# Tuning a nanobody against a putative iron-only hydrogenase system regulator

The starting design was a 122-residue nanobody modelled against a largely helical face of a bacterial protein, a putative iron-only hydrogenase system regulator. All structures and effects on binding here were computed, not measured, and reflect how a prediction model judged each interface.

Target: MNNRIGVVGIVIEDSQQVDKINDILHVHAGVIAGRMGIPHPNGRDVNVISIVVDGTTDDIGSLTGKLGVLNGVSVKSALSKKTY

Starting nanobody: QVQLVESGGGLVQAGGSLRLSCAASGSSVSRLDVGWYRQAPGKQRELVAVILLTGTPLYADSVEGRSTISSDNAKNTVYLQLSSLKPEDTAVYYCNAEKPAVTRDSESGNYWGQGTQVTVSS

Predicted structure:
Amino acid sequence: MNNRIGVVGIVIEDSQQVDKINDILHVHAGVIAGRMGIPHPNGRDVNVISIVVDGTTDDIGSLTGKLGVLNGVSVKSALSKKTY
Amino acid sequence: QVQLVESGGGLVQAGGSLRLSCAASGSSVSRLDVGWYRQAPGKQRELVAVILLTGTPLYADSVEGRSTISSDNAKNTVYLQLSSLKPEDTAVYYCNAEKPAVTRDSESGNYWGQGTQVTVSS
């Protein structure tokens, strides 16, 4: 199996995108091993979601690509160098 | 196996409109995320629009407000209507269908059409 394990950081500056973000995460739930979210850190008008991913580079890339088209949403990933 | 056949590309003047069609076989489009990517010469392939299997459409910023993605489940076909076309929309447009990994045990799939050229003249 050629899975990578890593984290995906999602920074949300347009709260109107939240429903679309949740739908994307729901559709890709098979590659998500965990989530953590912090609303309004330090009172700023921003939300941050960090997810732990476990999937192929294609499946993870599909997830991050869909998130990345959303206006006001920034996405970055860090993936393991080994596959599992 | 899912097969995808694109149609509707061509030469169009700036300000014009096109409707791209992606006819699928081998699976219902209602079980797939179906969308469109484009690649201009010398550039990386980029997502244009996708309709998730849940029915939610997503649009790249560059086409939001001037594009509509929709599905016709009876014809097993996904459409991308592009309007107010600009020369920078010139690219090969590829239909993509994905079977996402909804659960840990789901098999995923990723399928591509051969592409259709869209050329927008000024």

Residues are numbered sequentially along each chain, not by an antibody scheme.

In the nanobody's CDR2, T54 and T56 hydrogen-bonded to target D23, while L52 lay against target D23 and K66, and L58 against target K20, I24 and K66. Two binder acids, D33 in CDR1 and E98 in CDR3, formed salt bridges with that same lysine. Further along CDR3, P100 rested on target V27, and the backbones of A101 and V102 bonded to the backbone of target G30.

## 1. P57E/P100W

The first candidate, P57E/P100W, scored far below the starting design. Binder P57 had only grazed target K20, while P100 had sat against target V27. The mutant could not be placed with confidence, so its contacts were unknown. Losing two prolines may have loosened the loops, or tryptophan may have been too bulky.

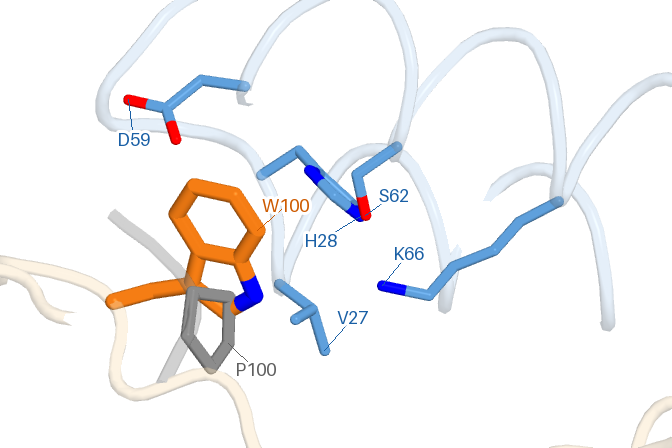
P100W near target V27, H28, D59, S62 and K66, with the old side chain in gray, the new one in orange and target residues in blue. Only one of the repeated predictions is pictured each time, with dashes for its possible hydrogen bonds; the text goes by what most predictions agree on, which may be fewer bonds.

## 2. A101R

A101R scored above the starting design and became the parent, the design on which further mutations were made. The CDR3 arginine kept alanine's backbone hydrogen bond to target G30, packed against target G30 and V31, and formed a salt bridge with target D59. Binder D33 also gained packing against target K66. Arginine's long stem and charged tip plausibly suited a patch where a nonpolar residue lay beside an acid.

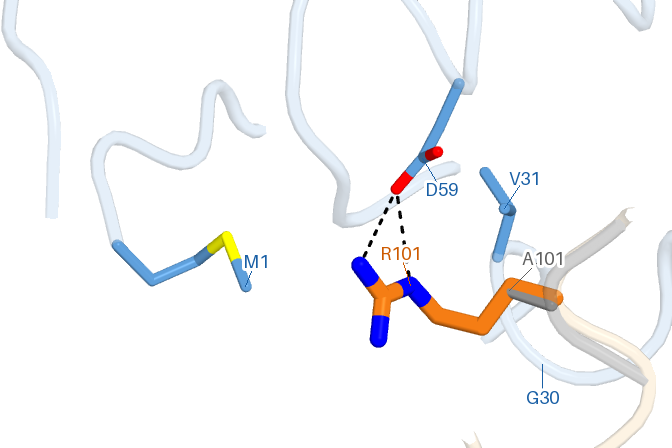
A101R with target M1, G30, V31 and D59.

## 3. L53Y/R104P

With L53Y/R104P, the design scored above the parent, and both mutations were carried forward. In CDR2, Y53 leaned on target V27 as leucine had, and neighbouring L52 picked up a contact with that valine. In CDR3, R104 had held target D54 through a salt bridge, packing and a hydrogen bond to its backbone, whereas proline merely brushed target G30.

Those losses do not explain a gain. Proline may have steadied the loop, or the CDR2 packing may have helped, but neither mutation was tested alone.

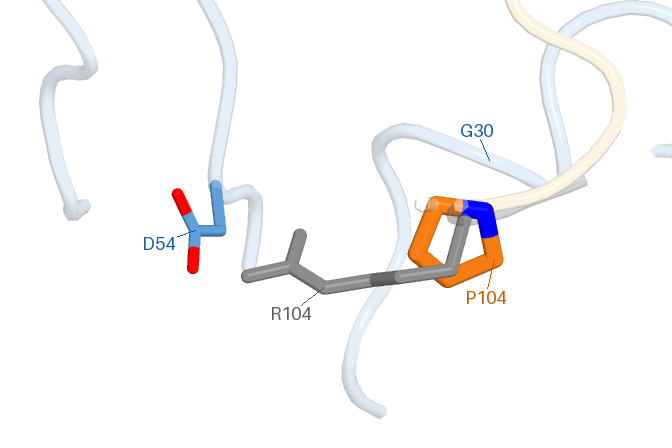
R104P with target G30 and D54.

## 4. R101W/P104L

R101W/P104L fell far below the parent and yielded no reliable binding pose. It removed the binder arginine that had reached target G30, V31 and D59, along with the proline near target G30. A broad, rigid tryptophan may have fitted poorly, and leucine may have changed the loop's shape.

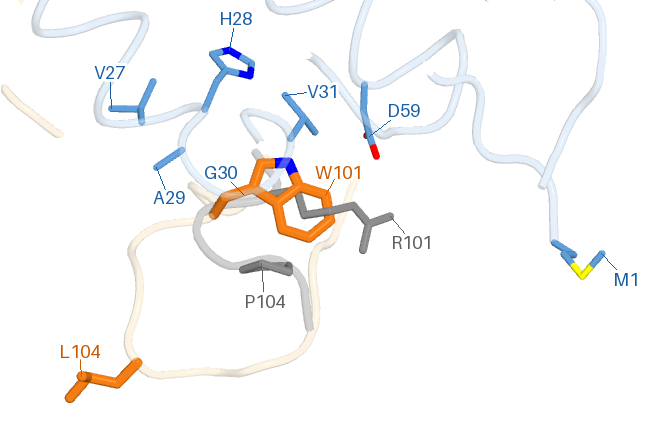
R101W/P104L with nearby target residues, including V27, G30, V31 and D59.

## 5. L58Y/T103S

The L58Y/T103S candidate scored far below the parent. Binder L58 had nestled among target K20, I24 and K66, whereas T103 had hardly touched target G30. The model found no convincing placement for the mutant. Crowding by tyrosine in a space suited to leucine is a reasonable guess, though the serine could also have contributed.

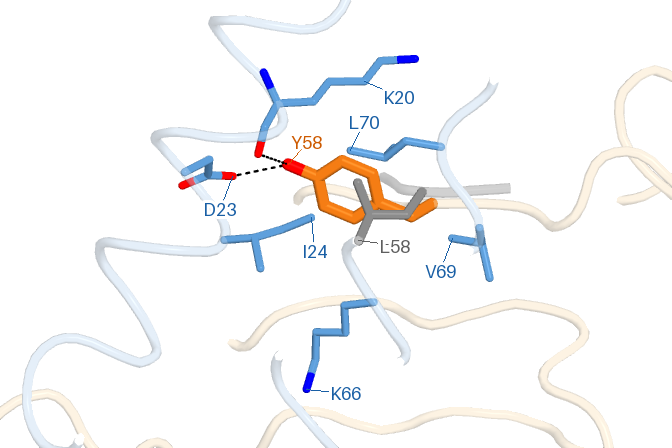
L58Y among target K20, D23, I24, K66, V69 and L70.

## 6. V102K

V102K scored about level with the parent and was not kept. Lysine made the same backbone hydrogen bond to target G30 as valine, which probably explains the tolerance, since that bond needs no particular side chain. Binder R101 lost its packing against target V31 at no evident cost.

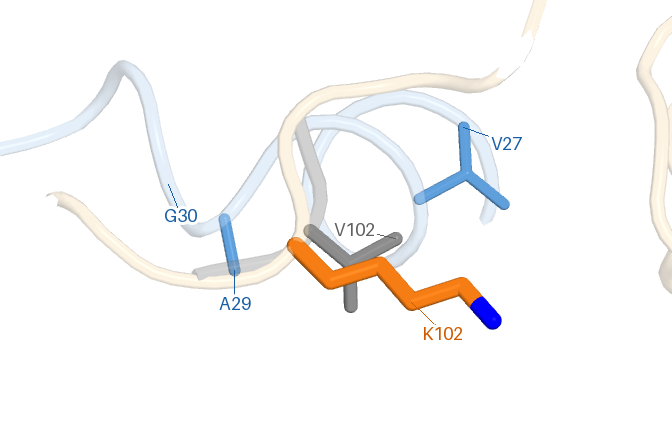
V102K beside target V27, A29 and G30.

## 7. R101A

The reversion R101A landed far below the parent. Alanine retained the backbone bond to target G30 but gave up the packing on target G30 and V31 and the salt bridge to target D59. As a single mutation, it showed that this side chain mattered to the prediction, probably because it reached surface that a methyl group could not.

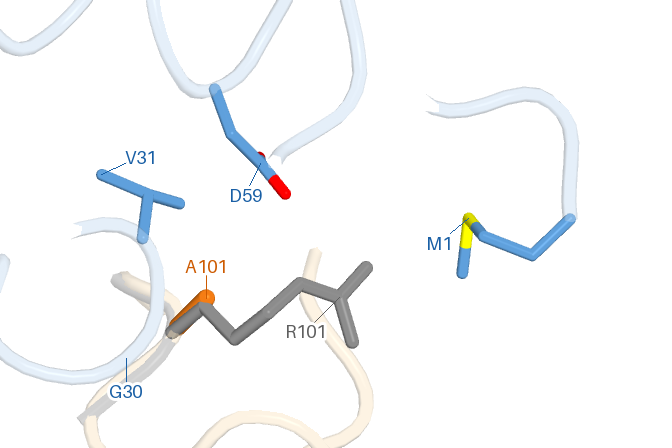
R101A with target M1, G30, V31 and D59.

## 8. T56V/T103S

T56V/T103S came in below the parent. Valine resembles threonine in shape but has no hydroxyl, so binder position 56 traded its hydrogen bond to target D23 for simple packing. Binder S103 skimmed target G30, as threonine had.

Contacts shifted elsewhere too. Binder Y53 gained a hydrogen bond to target H26, and binder R101 gained backbone bonds to target V27 and A29. However, binder D33 lost its salt bridge and packing with target K66, and binder L52 lost packing on target I24. The new bonds apparently did not make up for the losses.

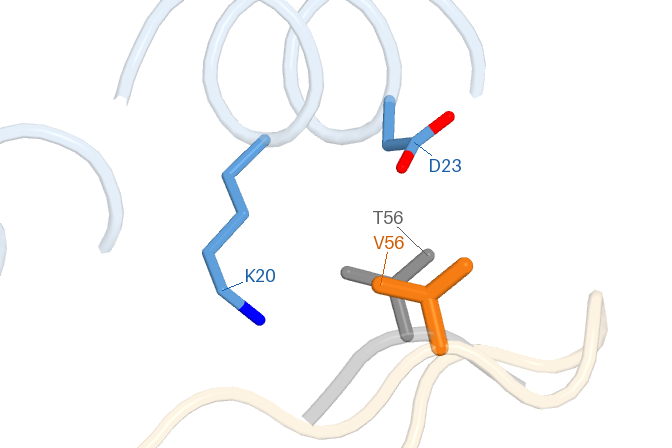
T56V beside target K20 and D23.

## 9. R101P/V102K

R101P/V102K scored above the parent and replaced it. Binder P101 packed against target V31 and D59, giving up the salt bridge, and both mutated positions lost their backbone bonds to target G30, which K102 now only grazed. Further along the loop, P104 gained a backbone hydrogen bond to target N3 and packing against target D54.

Proline restricts the backbone and may have settled CDR3 into a better-fitting shape. V102K alone had made little difference, which points to the proline, although the two could have acted together.

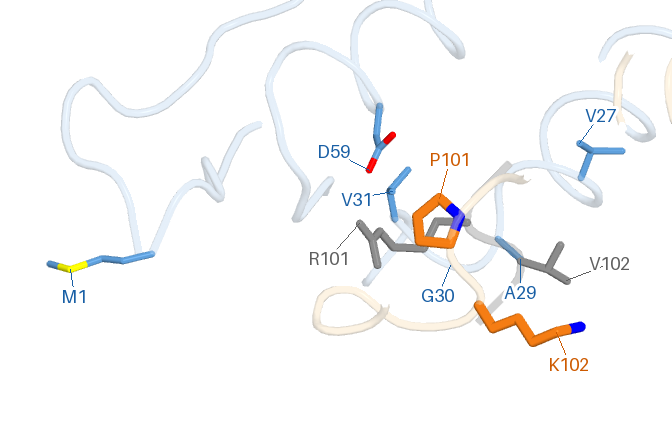
R101P/V102K with nearby target residues, including A29, G30, V31 and D59.

## 10. D33V/P101V

Against the new parent, D33V/P101V scored far below. Binder V33 could not form aspartate's salt bridge and made only glancing contact with target K66 and V27. Binder V101 lay against target G30 and V31 but no longer against D59. The lost charge pair, the lost proline or both could have been responsible.

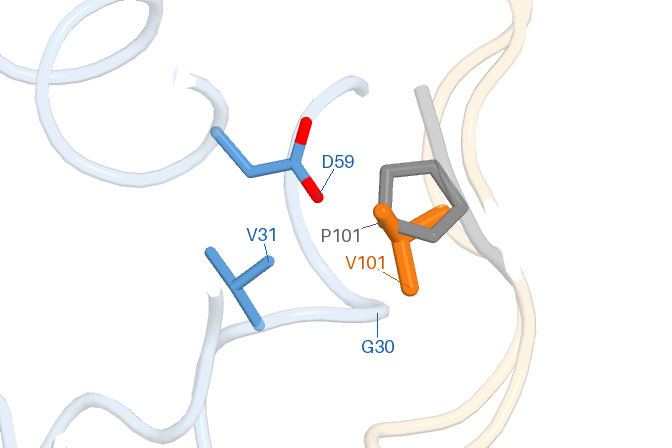
P101V with target G30, V31 and D59.

## 11. Y53F/T56H

Y53F/T56H put the design far below the parent. Binder F53 still rested on target V27, and H56 still hydrogen-bonded to target D23 while also packing against it. The contacts did not explain the drop, and the missing tyrosine hydroxyl could not be separated from histidine's extra bulk.

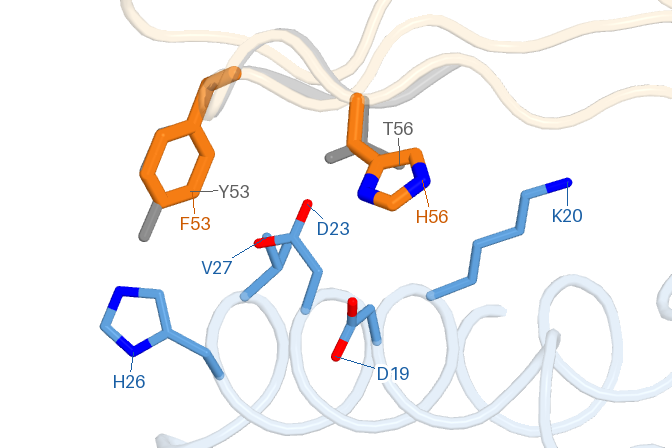
Y53F/T56H with target D19, K20, D23, H26 and V27.

## 12. V50I/T56S

The pair V50I/T56S scored below the parent. Binder I50 pressed against target K66, which valine had scarcely reached, and S56 kept the hydrogen bond to target D23 and added packing. Nothing in these contacts accounted for the decline, a reminder that more contact need not mean better predicted binding.

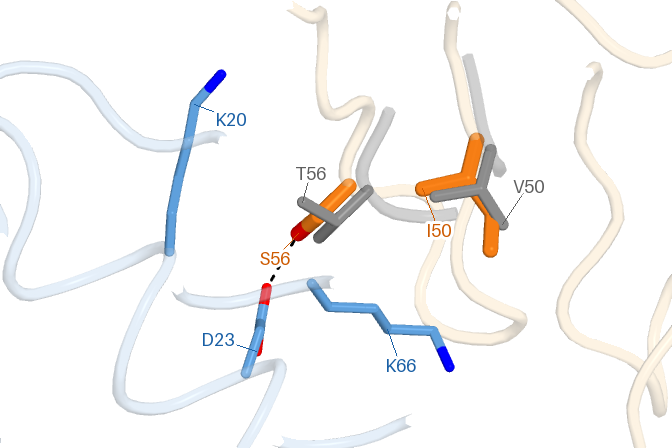
V50I/T56S with target K20, D23 and K66.

## 13. T56I/K102R

T56I/K102R finished far below the parent. Binder I56 lost the hydrogen bond to target D23, and nearby T54 lost both its bond and its packing there. In CDR3, R102 only brushed target A29 and G30, while P101 gained a backbone bond to target G30 and P104 lost its bond to target N3. Depriving target D23 of both hydroxyl partners was a plausible cause, though the CDR3 changes may have contributed.

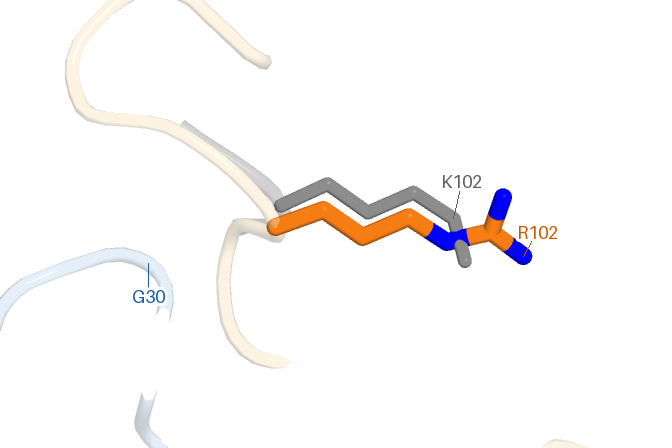
K102R beside target G30.

## 14. Y53W/P104L

Introducing Y53W/P104L left the candidate far below the parent. Binder W53 covered target H26 as well as V27. Binder L104 packed against target V31 and D54 but lacked proline's backbone bond to target N3. Both candidates containing P104L fared badly, consistent with a role for proline in shaping the loop, but each also introduced a tryptophan.

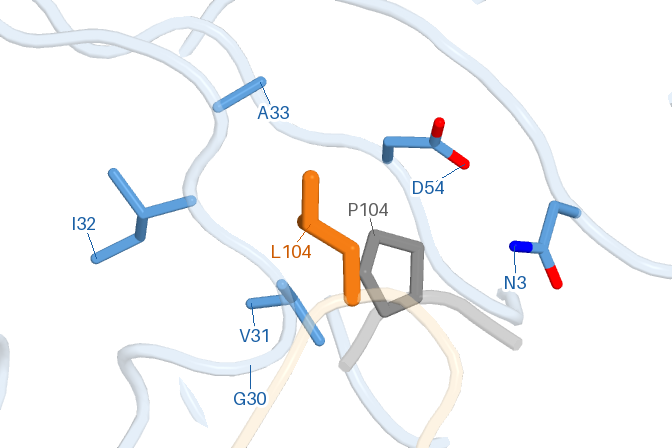
P104L with nearby target residues, including N3, G30, V31 and D54.

## 15. T54H/E98Y

T54H/E98Y scored far below the parent. Binder H54 stayed against target D23 without threonine's hydrogen bond. Binder Y98 packed on target H28 and S62 and bonded to target D59, but gave up glutamate's hydrogen bond to target S62 and salt bridge to target K66. The rings seem to have been poor substitutes for well-matched polar groups, though either mutation could have dominated.

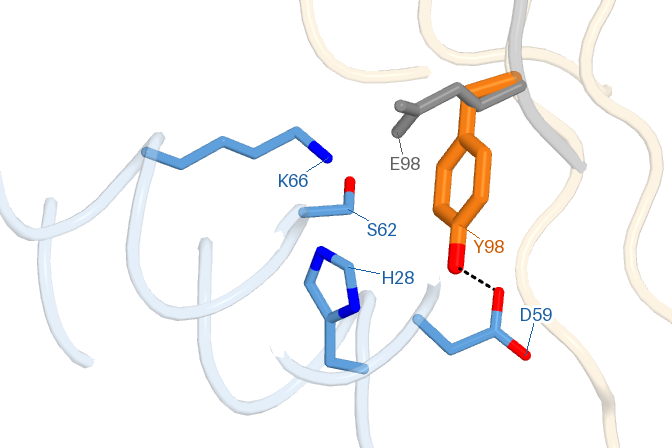
E98Y among target H28, D59, S62 and K66.

## 16. T56K/L58Y

With T56K/L58Y, the design dropped far below the parent, and no trustworthy pose emerged. The mutations replaced a binder hydroxyl bonded to target D23 and the leucine lying among target K20, I24 and K66. Lysine might have paired with the acid, but target K20 nearby could have repelled it. Both candidates carrying L58Y lacked a reliable pose, casting suspicion on the tyrosine without isolating it.

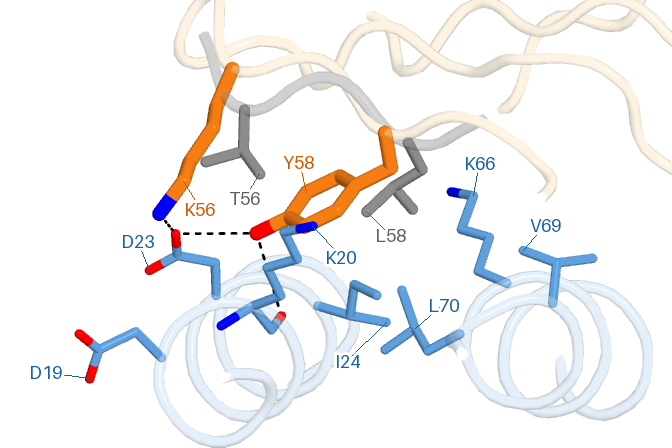
T56K/L58Y with nearby target residues, including K20, D23, I24 and K66.

## The final design

The best design was candidate 9, which carried L53Y/A101P/V102K/R104P relative to the start. It scored far above the starting nanobody, and its interface was predicted with confidence.

Final nanobody: QVQLVESGGGLVQAGGSLRLSCAASGSSVSRLDVGWYRQAPGKQRELVAVILYTGTPLYADSVEGRSTISSDNAKNTVYLQLSSLKPEDTAVYYCNAEKPPKTPDSESGNYWGQGTQVTVSS

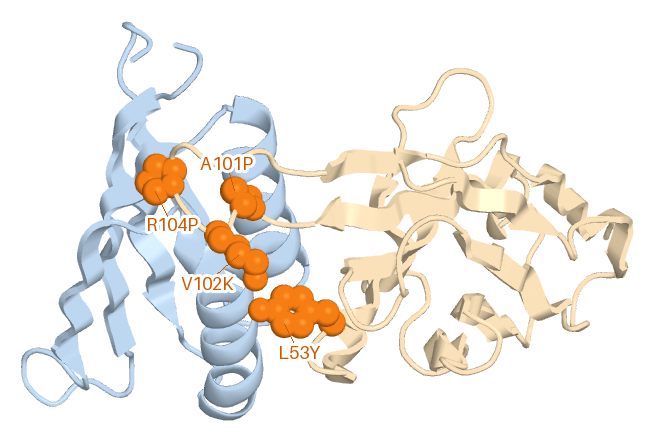
The final complex, with the target in pale blue, the binder in pale orange and side chains that differ from the start as orange spheres.

## What this target wants from a binder

The predictions favored acids at binder positions 33 and 98 to pair with target K66, and threonines at binder positions 54 and 56 to bond with target D23. Around these polar contacts, binder L52, Y53, L58 and P100 covered the nonpolar surface near target I24 and V27. Binder L47, D61 and S108 met target V69, N71 and D59, respectively, but were never varied.

In CDR3, the best-scoring arrangement had prolines at 101 and 104, lying against target V31, D59 and D54, even though arginines there had offered salt bridges. Both favored residues at binder position 101, arginine and proline, reached target D59. Binder position 102 accepted valine or lysine.

The predictions argued against removing the partners of target K66, placing tyrosine at binder position 58, or placing tryptophan at binder positions 53, 100 or 101. Every candidate that replaced binder T56 or P104 also scored below its parent, even when position 56 kept its hydrogen bond. These warnings all came from paired mutations, so they apply most firmly to the combinations tried.